Editing a minibinder against a DUF1795 protein

The target was a DUF1795 domain-containing protein from Flavobacteriaceae.

Target sequence: MKSLLKFILVILFVSCSDKQISLEQYSKYPVKFARKKITHPTNDFSVFIPKDWNWEIQENEYMDELILGLGAESNQHTNGFSDMILIEKLKSDKENGFLKYEYGNWLNGMKENLGAKGIVESGLSNFMNQNTYFIHSKYNNEDVGQVETVHLFIESGEKGIFYMLTASASQKKELDKKMASLVQCLKTFESLRGNKNNAQQNL

Starting binder sequence: RRVRRNFSPSSEAPLAISVLKHFIEKFPNSPAAEELEELLDTLERERERGRVSFLKVRFVFIVVFRNAGKESR

Co-folded model of the target and the binder:
């Protein structure tokens, strides 16, 4: 009886062997890649992207909430998809508690559409050396296969205005290395206007 | 501004279409639903042509998730 019970317990633990790499682990994952610094033409922010990637300023044609942005994507397209980094400065429709509110709306929408299994992890952290809400998702799509995405929500220093930083990759091969590279690019993000405002207030 | 000849679908375009269909089905009487149905038709045509706009994809996520939160109150 004891040996059968131990056998059952071993079977149960073996089923937990699927590997998920956390946001924090991606930030420390050993990768080497060439990258370049892009400063938004308005001097609002800067970020590093992979050196050979295309990028463009995001112009709002469809929503007033987008103040400014920058999108970057890989030169390689598979089944009509490319890996991407997206930096967006956004206006919330709330002035108080807006970051948690916007994160909550996004998290609930992702859970509803991906199911709870599509969310690897989410919550509040100090990932960007400040209060950072994050959503780390990984799901299968019939057209492109496995997709992995990170969304980061941080304050801009302006009331009711926040940054959303997005990194997304698809393709089964080397997804972990791709995501590590993109997450490490997101960590290079710096708000240039928010820093100036904070320094002025503290002096 | 640089003019792009062909615009590849983003990694999130299929999810954006699914999110939009789900919202319209769940909240057919929402004031937003009529506008979002037109957007859905546009995105589906663009996806068939292999040219999905980043901004339309971002619009879907931001607007739908915000409106879904309001409808669920």
């Amino acid at each position: 009886m004891k040996s059968l019970l131990k056998f059952i317990l071993v079977i149960l633990f073996v089923s937990c062997s699927d590997k998920q790499i956390s946001l924090e682990q991606y930030s420390k994952y050993p990768v080497k890649f060439a990258r370049k610094k892009i400063t938004h033409p308005t001097n609002d922010f800067s970020v590093f992207i992979p050196k050979d990637w295309n990028w463009e300023i995001q112009e709002n044609e469809y929503m007033d909430e987008l103040i400014l942005g920058l999108g970057a994507e890989s030169n390689q397209h598979t089944n009509g998809f490319s890996d991407m980094i997206l930096i967006e400065k956004l206006k919330s429709d709330k002035e108080n508690g807006f970051l948690k509110y916007e994160y909550g709306n996004w998290l609930n929408g992702m859970k509803e559409n991906l199911g709870a299994k599509g969310i690897v992890e989410s919550g509040l952290s100090n990932f960007m050396n400040q209060n950072t809400y994050f959503i780390h998702s990984k799901y299968n799509n019939e057209d492109v296969g496995q997709v992995e995405t990170v969304h980061l929500f941080i304050e801009s220093g302006e009331k009711g205005i926040f940054y959303m930083l997005t990194a997304s990759a698809s393709q089964k091969k080397e997804l972990d290395k791709k995501m590590a590279s993109l997450v490490q690019c997101l960590k290079t993000f710096e708000s240039l206007r928010g820093n100036k405002n904070n320094a002025q207030q503290n002096l | 501004r640089r003019v792009r000849r062909n615009f590849s679908p983003s990694s999130e375009a299929p999810l954006a279409i699914s999110v939009l269909k789900h919202f319209i089905e769940k909240f057919p009487n929402s004031p937003a639903a009529e506008e979002l149905e037109e957007l859905l038709d546009t995105l589906e045509r663009e996806r068939e042509r292999g040219r999905v706009s980043f901004l339309k994809v971002r619009f879907v996520f931001i607007v739908v998730f915000r409106n879904a939160g309001k409808e669920s109150r």

Nothing was measured at the bench; all structures and effects on binding were a model's predictions.

1. The first step made two edits, H22N and I62Y, to the starting design, which served as the reference (the best design so far). In binder helix 1, His22 had leaned against target Glu112 and hydrogen-bonded to it, while Ile62 in helix 3 had touched target Met63, Leu90 and Trp106. The pair ranked better and became the new reference. Asn22 bonded to target Asn113 instead. Tyr62 kept the isoleucine's neighbours, reached target Glu65 and hydrogen-bonded to the backbone of target Lys91, and the binder loop before helix 1 also gained contacts. Tyrosine may have suited a hydrophobic patch with a polar rim, but neither edit could be credited alone.

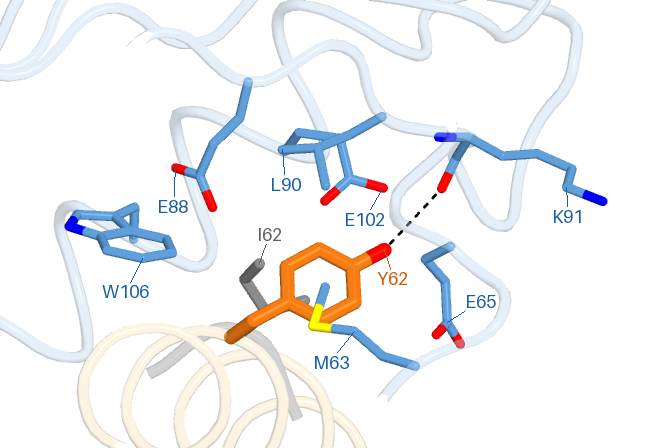
The I62Y edit near target Met63, Leu90, Lys91 and Trp106, with the old side chain in gray, the new one in orange and target residues in blue. Dashes in these pictures mark polar contacts in a single prediction; the text follows the consensus of the predictions, so the two can differ.

2. G69A added a methyl group in binder helix 3, where Gly69 had no lasting contact with the target. The edit was predicted to strengthen binding and was carried forward. Ala69 only grazed target Asn105, while binder Arg66 settled against target Glu65. Some contacts disappeared, including the hydrogen bonds from binder Ser8 to target Glu73 and from binder Glu12 to target His151. Alanine favors a helix much more than glycine does, so a steadier helix 3 was a likelier explanation than the faint new contact.

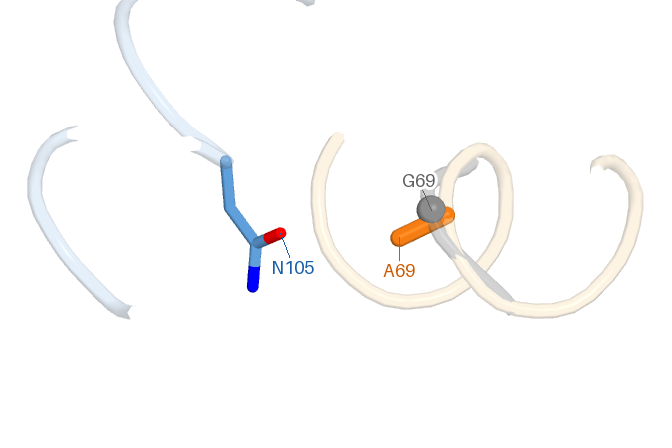
The G69A edit beside target Asn105.

3. E12K reversed the charge of Glu12, a residue of binder helix 1 that had rested against target Met84. The design scored far below the reference and was dropped. The model could not place the binder reliably, leaving no new contacts to interpret. The site may have needed the negative charge, or lacked room for the longer lysine.

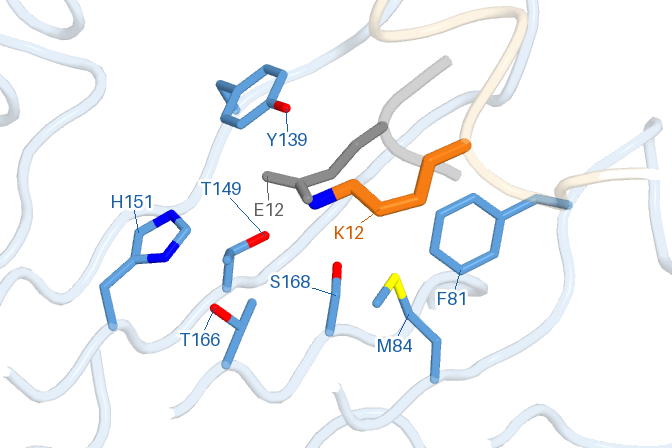
The E12K edit among target Met84, Tyr139, Thr149 and His151.

4. E12W put a large aromatic side chain in place of the same binder glutamate next to target Met84. This was predicted to destabilize the complex greatly, and the reference stood. Trp12 touched target Met84, Thr149, His151 and Thr166, but binder Ser11 lost target Val147 and binder Phe54 lost target Glu73. Touching more of the target did not make a better design. The ring probably could not replace what a carboxylate offered in this partly polar pocket.

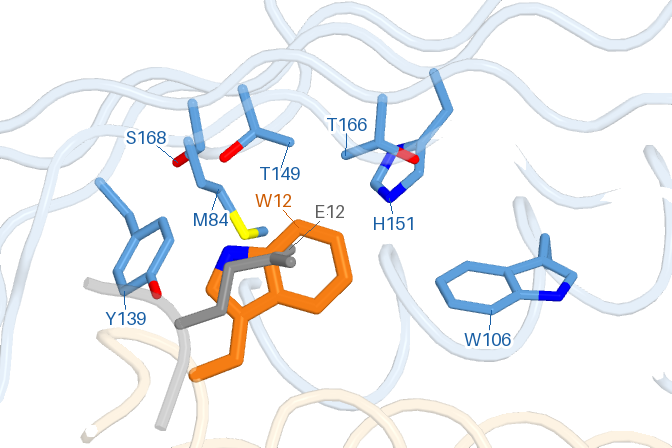
The E12W edit with target Met84, Thr149, His151 and Thr166.

5. With E12T, binder Glu12, the neighbour of target Met84, became a small, uncharged polar residue. The variant ranked far worse and was set aside. No dependable binding arrangement emerged. Since positive, bulky and small polar replacements had all fared badly, crowding alone was an unlikely cause, and the loss of glutamate's own charge and reach fitted better.

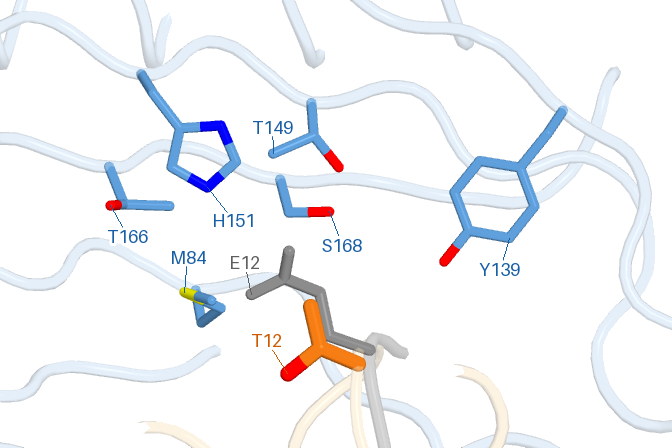
The E12T edit surrounded by target Met84, Tyr139, His151 and Ser168.

6. This step combined P14S and V57Y. Pro14, early in binder helix 1, had nestled against target Phe81, Asn141 and Val144, whereas Val57 in helix 3 had no regular partner on the target. Together the edits were predicted to weaken binding, and neither was kept. Ser14 traded the proline's contacts for a hydrogen bond to target Asp143, and Tyr57 found no steady contact. Losing the rigid, nonpolar proline ring was a plausible cause, although an effect of Tyr57 on the binder's fold could not be excluded.

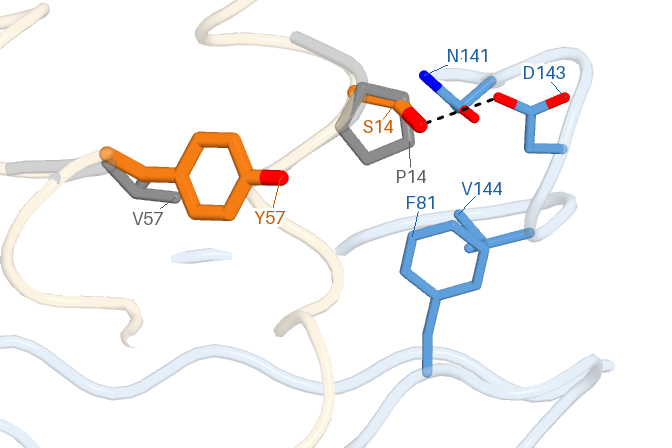
The P14S and V57Y edits, shown with target Phe81, Asn141, Asp143 and Val144.

7. F7L changed the binder loop before helix 1, where Phe7 had lightly brushed target Glu56 and Glu73. The edit was predicted to be harmless but no improvement, so the reference kept Phe7. Leu7 lay more fully against target Glu56, Gly71 and Glu73, and the contacts lost in step 2 returned. Meanwhile binder Phe54 drew away from target Glu73, and binder Arg66 stopped resting on target Glu65. These gains and losses may have cancelled.

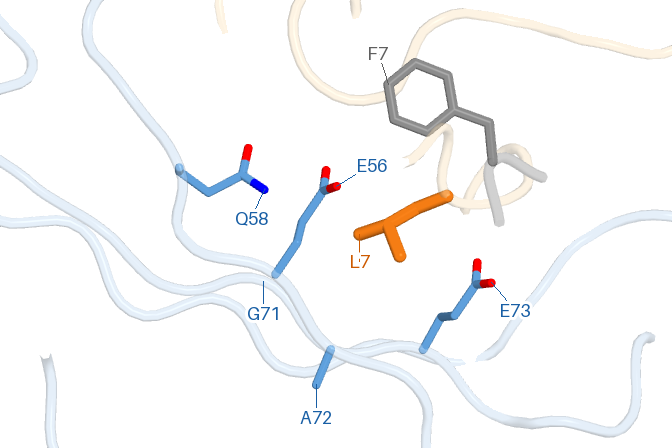
The F7L edit next to target Glu56, Gly71 and Glu73.

8. V19L lengthened a side chain in binder helix 1, where Val19 had sat against target Asn113. It scored below the reference and was discarded. Leu19 met the same asparagine and no other contact changed, so the contacts did not explain the result.

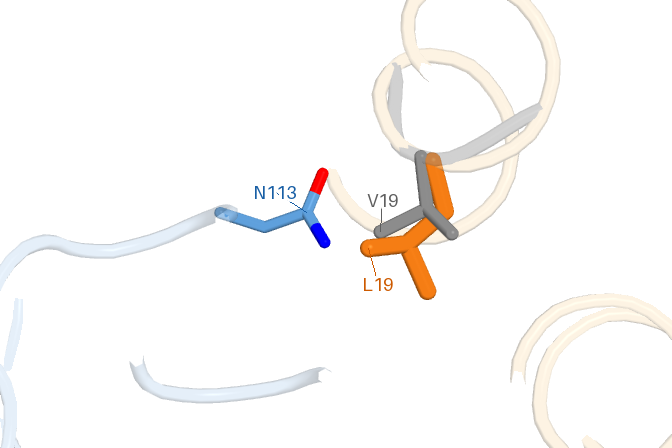
The V19L edit facing target Asn113.

9. P9V replaced a proline in the binder loop that had touched target Phe81 and shared a backbone hydrogen bond with target Ser82. The design ranked about level with the reference, which stayed as it was. Val9 preserved both interactions. A bond between backbones needs no particular side chain, and valine presumably offered the aromatic ring a nonpolar surface much like proline's.

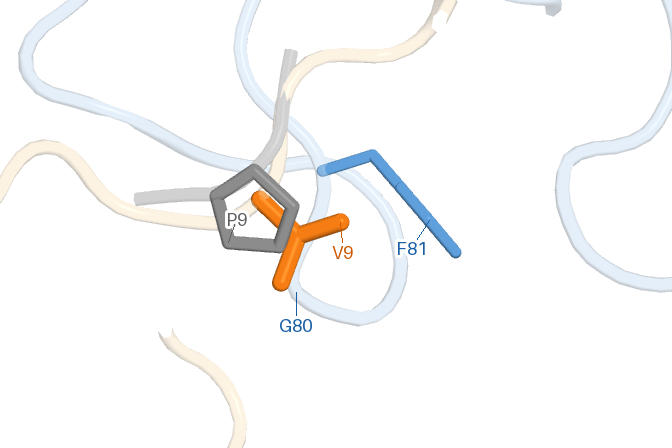
The P9V edit alongside target Gly80 and Phe81.

10. P9G and E12K were made together. Binder Pro9 had engaged target Phe81 and the backbone of Ser82, and binder Glu12 had contacted target Met84. The combination was predicted to be very harmful and was not adopted. The binder's position was too uncertain for contacts to be read. E12K alone had done the same in step 3, so this step revealed little about glycine.

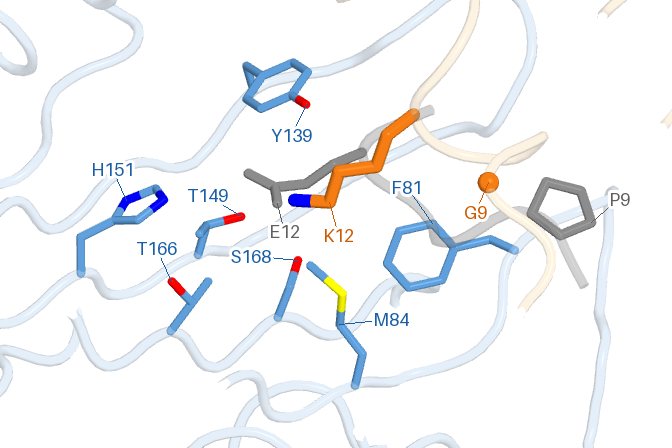
The E12K and P9G edits, with target Phe81, Met84, Thr149 and His151.

11. L55S placed a small polar residue in binder helix 3, where Leu55 had lain against target Glu61. The edit was predicted to stabilize the complex, and this design became the reference. Ser55 hydrogen-bonded to the backbone of target Glu59, and its own backbone bonded to target Asn60. Next door, binder Phe54 gained contact with target Leu86, although binder Arg58 lost a hydrogen bond to target Thr166. This polar, acidic target loop offers a leucine little hydrophobic surface, and serine probably suited it by fitting close to the backbone and bonding there.

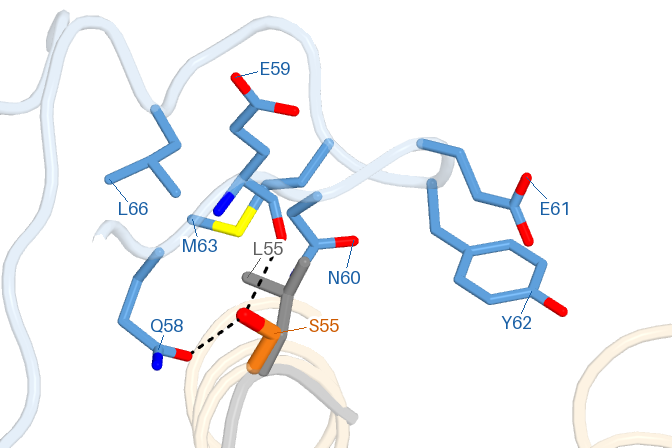
The L55S edit by target Glu59, Asn60 and Glu61.

12. E12K was applied to the updated reference, in which binder Glu12 lay against target Thr149. It was predicted to weaken binding sharply, and glutamate stayed. This time the binder could be placed, with Lys12 hydrogen-bonded to target Thr149. Binder Phe7 gained target Gln58, while binder Tyr62 lost target Trp106. The added hydrogen bond apparently did not make up for removing the carboxylate.

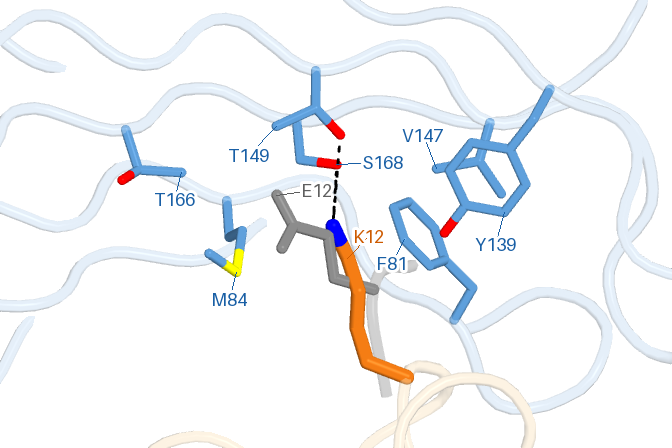
The E12K edit amid target Met84, Val147, Thr149 and Ser168.

13. E12K was paired with P14S, altering the binder residues that had touched target Thr149 and the patch of target Phe81, Asn141 and Val144, respectively. The result ranked far worse, leaving the reference unchanged. The binder shifted on the target, bringing Lys12 to target Met84 and Ser14 to target Asp143. Binder Leu15 left target Leu114 and Tyr139 for the patch the proline had vacated, and binder Asn22 lost its bond to target Asn113. This suggested that the original pair helped position helix 1, though E12K alone could have accounted for the poor ranking.

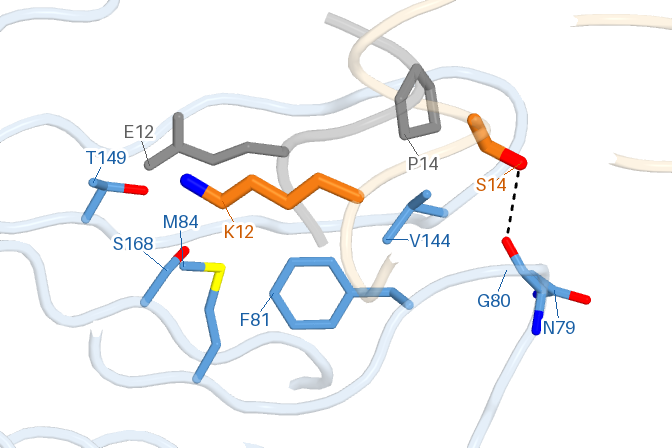
The E12K and P14S edits near target Phe81, Met84, Val144 and Thr149.

14. E12A trimmed the binder glutamate beside target Thr149, while S55L restored leucine where binder Ser55 had bonded to target Glu59 and Asn60. The design scored far below the reference, and both edits were dropped. The model gave no trustworthy picture of the complex. Undoing step 11 probably cost something, but earlier designs had docked well with Leu55, so suspicion fell mainly on the missing glutamate. Alanine was not tested alone.

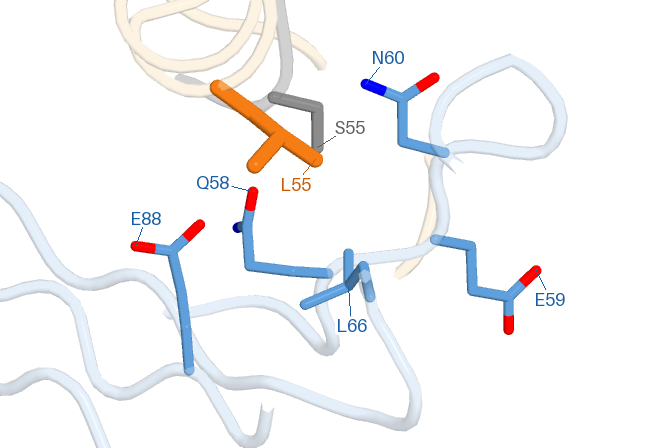
The S55L edit with target Gln58, Glu59 and Asn60.

15. L15F enlarged a hydrophobic residue in binder helix 1, where Leu15 had fitted against target Met110, Leu114 and Tyr139. Predicted binding was essentially unchanged, and the reference retained leucine. Phe15 kept those partners and also reached target Asn113. The patch seemed to have room for a ring, but leucine may already have covered its useful nonpolar surface.

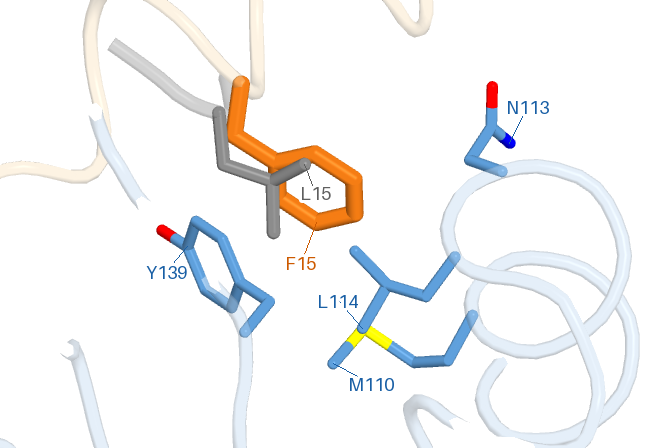
The L15F edit against target Met110, Asn113, Leu114 and Tyr139.

16. P9G was combined with K56L. In the binder loop, Pro9 had hydrogen-bonded through its backbone to both the backbone and side chain of target Ser82, and Lys56 in helix 3 had leaned on target Tyr62. The pair was predicted to be harmful and was not kept. Gly9 retained only the bond between backbones, and Leu56 still touched target Tyr62. Binder Ser55 lost its bond to target Asn60, although binder Ser11 and Arg58 gained bonds to target Ser168 and Thr166, respectively. A floppier binder loop or the loss of a positive charge near the acidic target loop could have been responsible, and the step did not separate them.

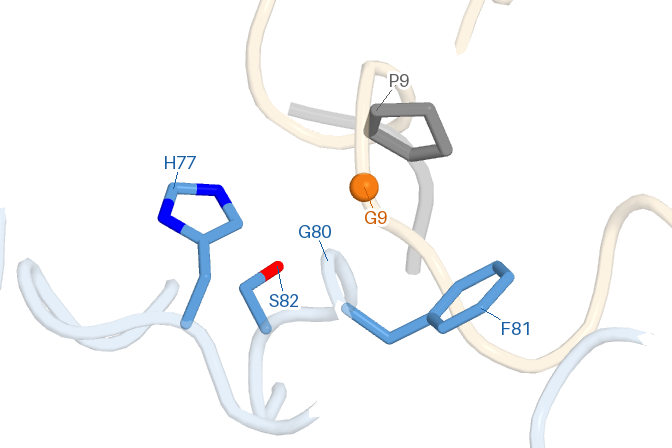
The P9G edit close to target His77, Phe81 and Ser82.

The best design overall came from step 11. It carried H22N, I62Y, G69A and L55S, ranked far better than the start, and had a confidently predicted interface.

Final binder sequence: RRVRRNFSPSSEAPLAISVLKNFIEKFPNSPAAEELEELLDTLERERERGRVSFSKVRFVFYVVFRNAAKESR

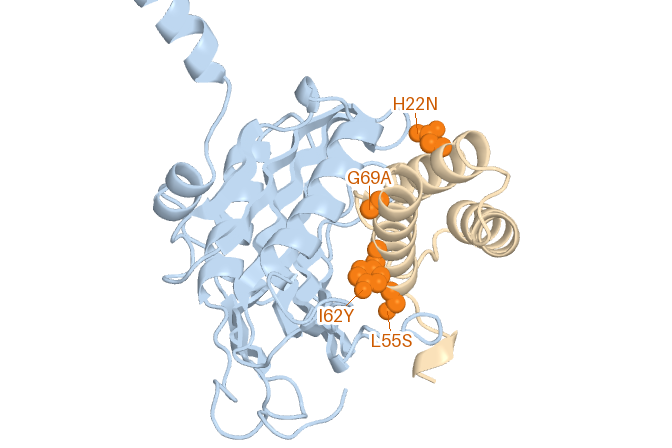
The whole final complex, with the target in pale blue, the binder in pale orange and the side chains that differ from the start as orange spheres.

The predictions favored, above all, glutamate at binder position 12, beside target Thr149. Every design without it ranked far worse, though its modest contacts did not reveal why. Elsewhere in helix 1, they favored valine over leucine at 19 and accepted leucine or phenylalanine at 15, against target Met110, Leu114 and Tyr139. Proline at 14 seemed worth keeping, but was only replaced in paired edits. The preceding binder loop held target Ser82 through hydrogen bonds and tolerated conservative nonpolar swaps at 7 and 9.

In helix 3, the favored design set aromatic residues on hydrophobic surfaces: binder Phe54 on target Met84 and Leu86, binder Phe59 on target Tyr62 and Met63, and binder Phe61, Tyr62 and Phe65 around target Trp106. Binder Lys26, Arg47, Arg58 and Arg66 formed salt bridges with acidic target residues. Most of these positions were never edited, and binder Tyr62 and Asn22 were supported only as a pair. The clearest predicted gains came from serine at 55, facing the polar target loop, and helix-friendly alanine at 69. The predictions argued against replacing binder Glu12, against P14S with V57Y or P9G with K56L, and against enlarging a side chain merely to touch more of the target.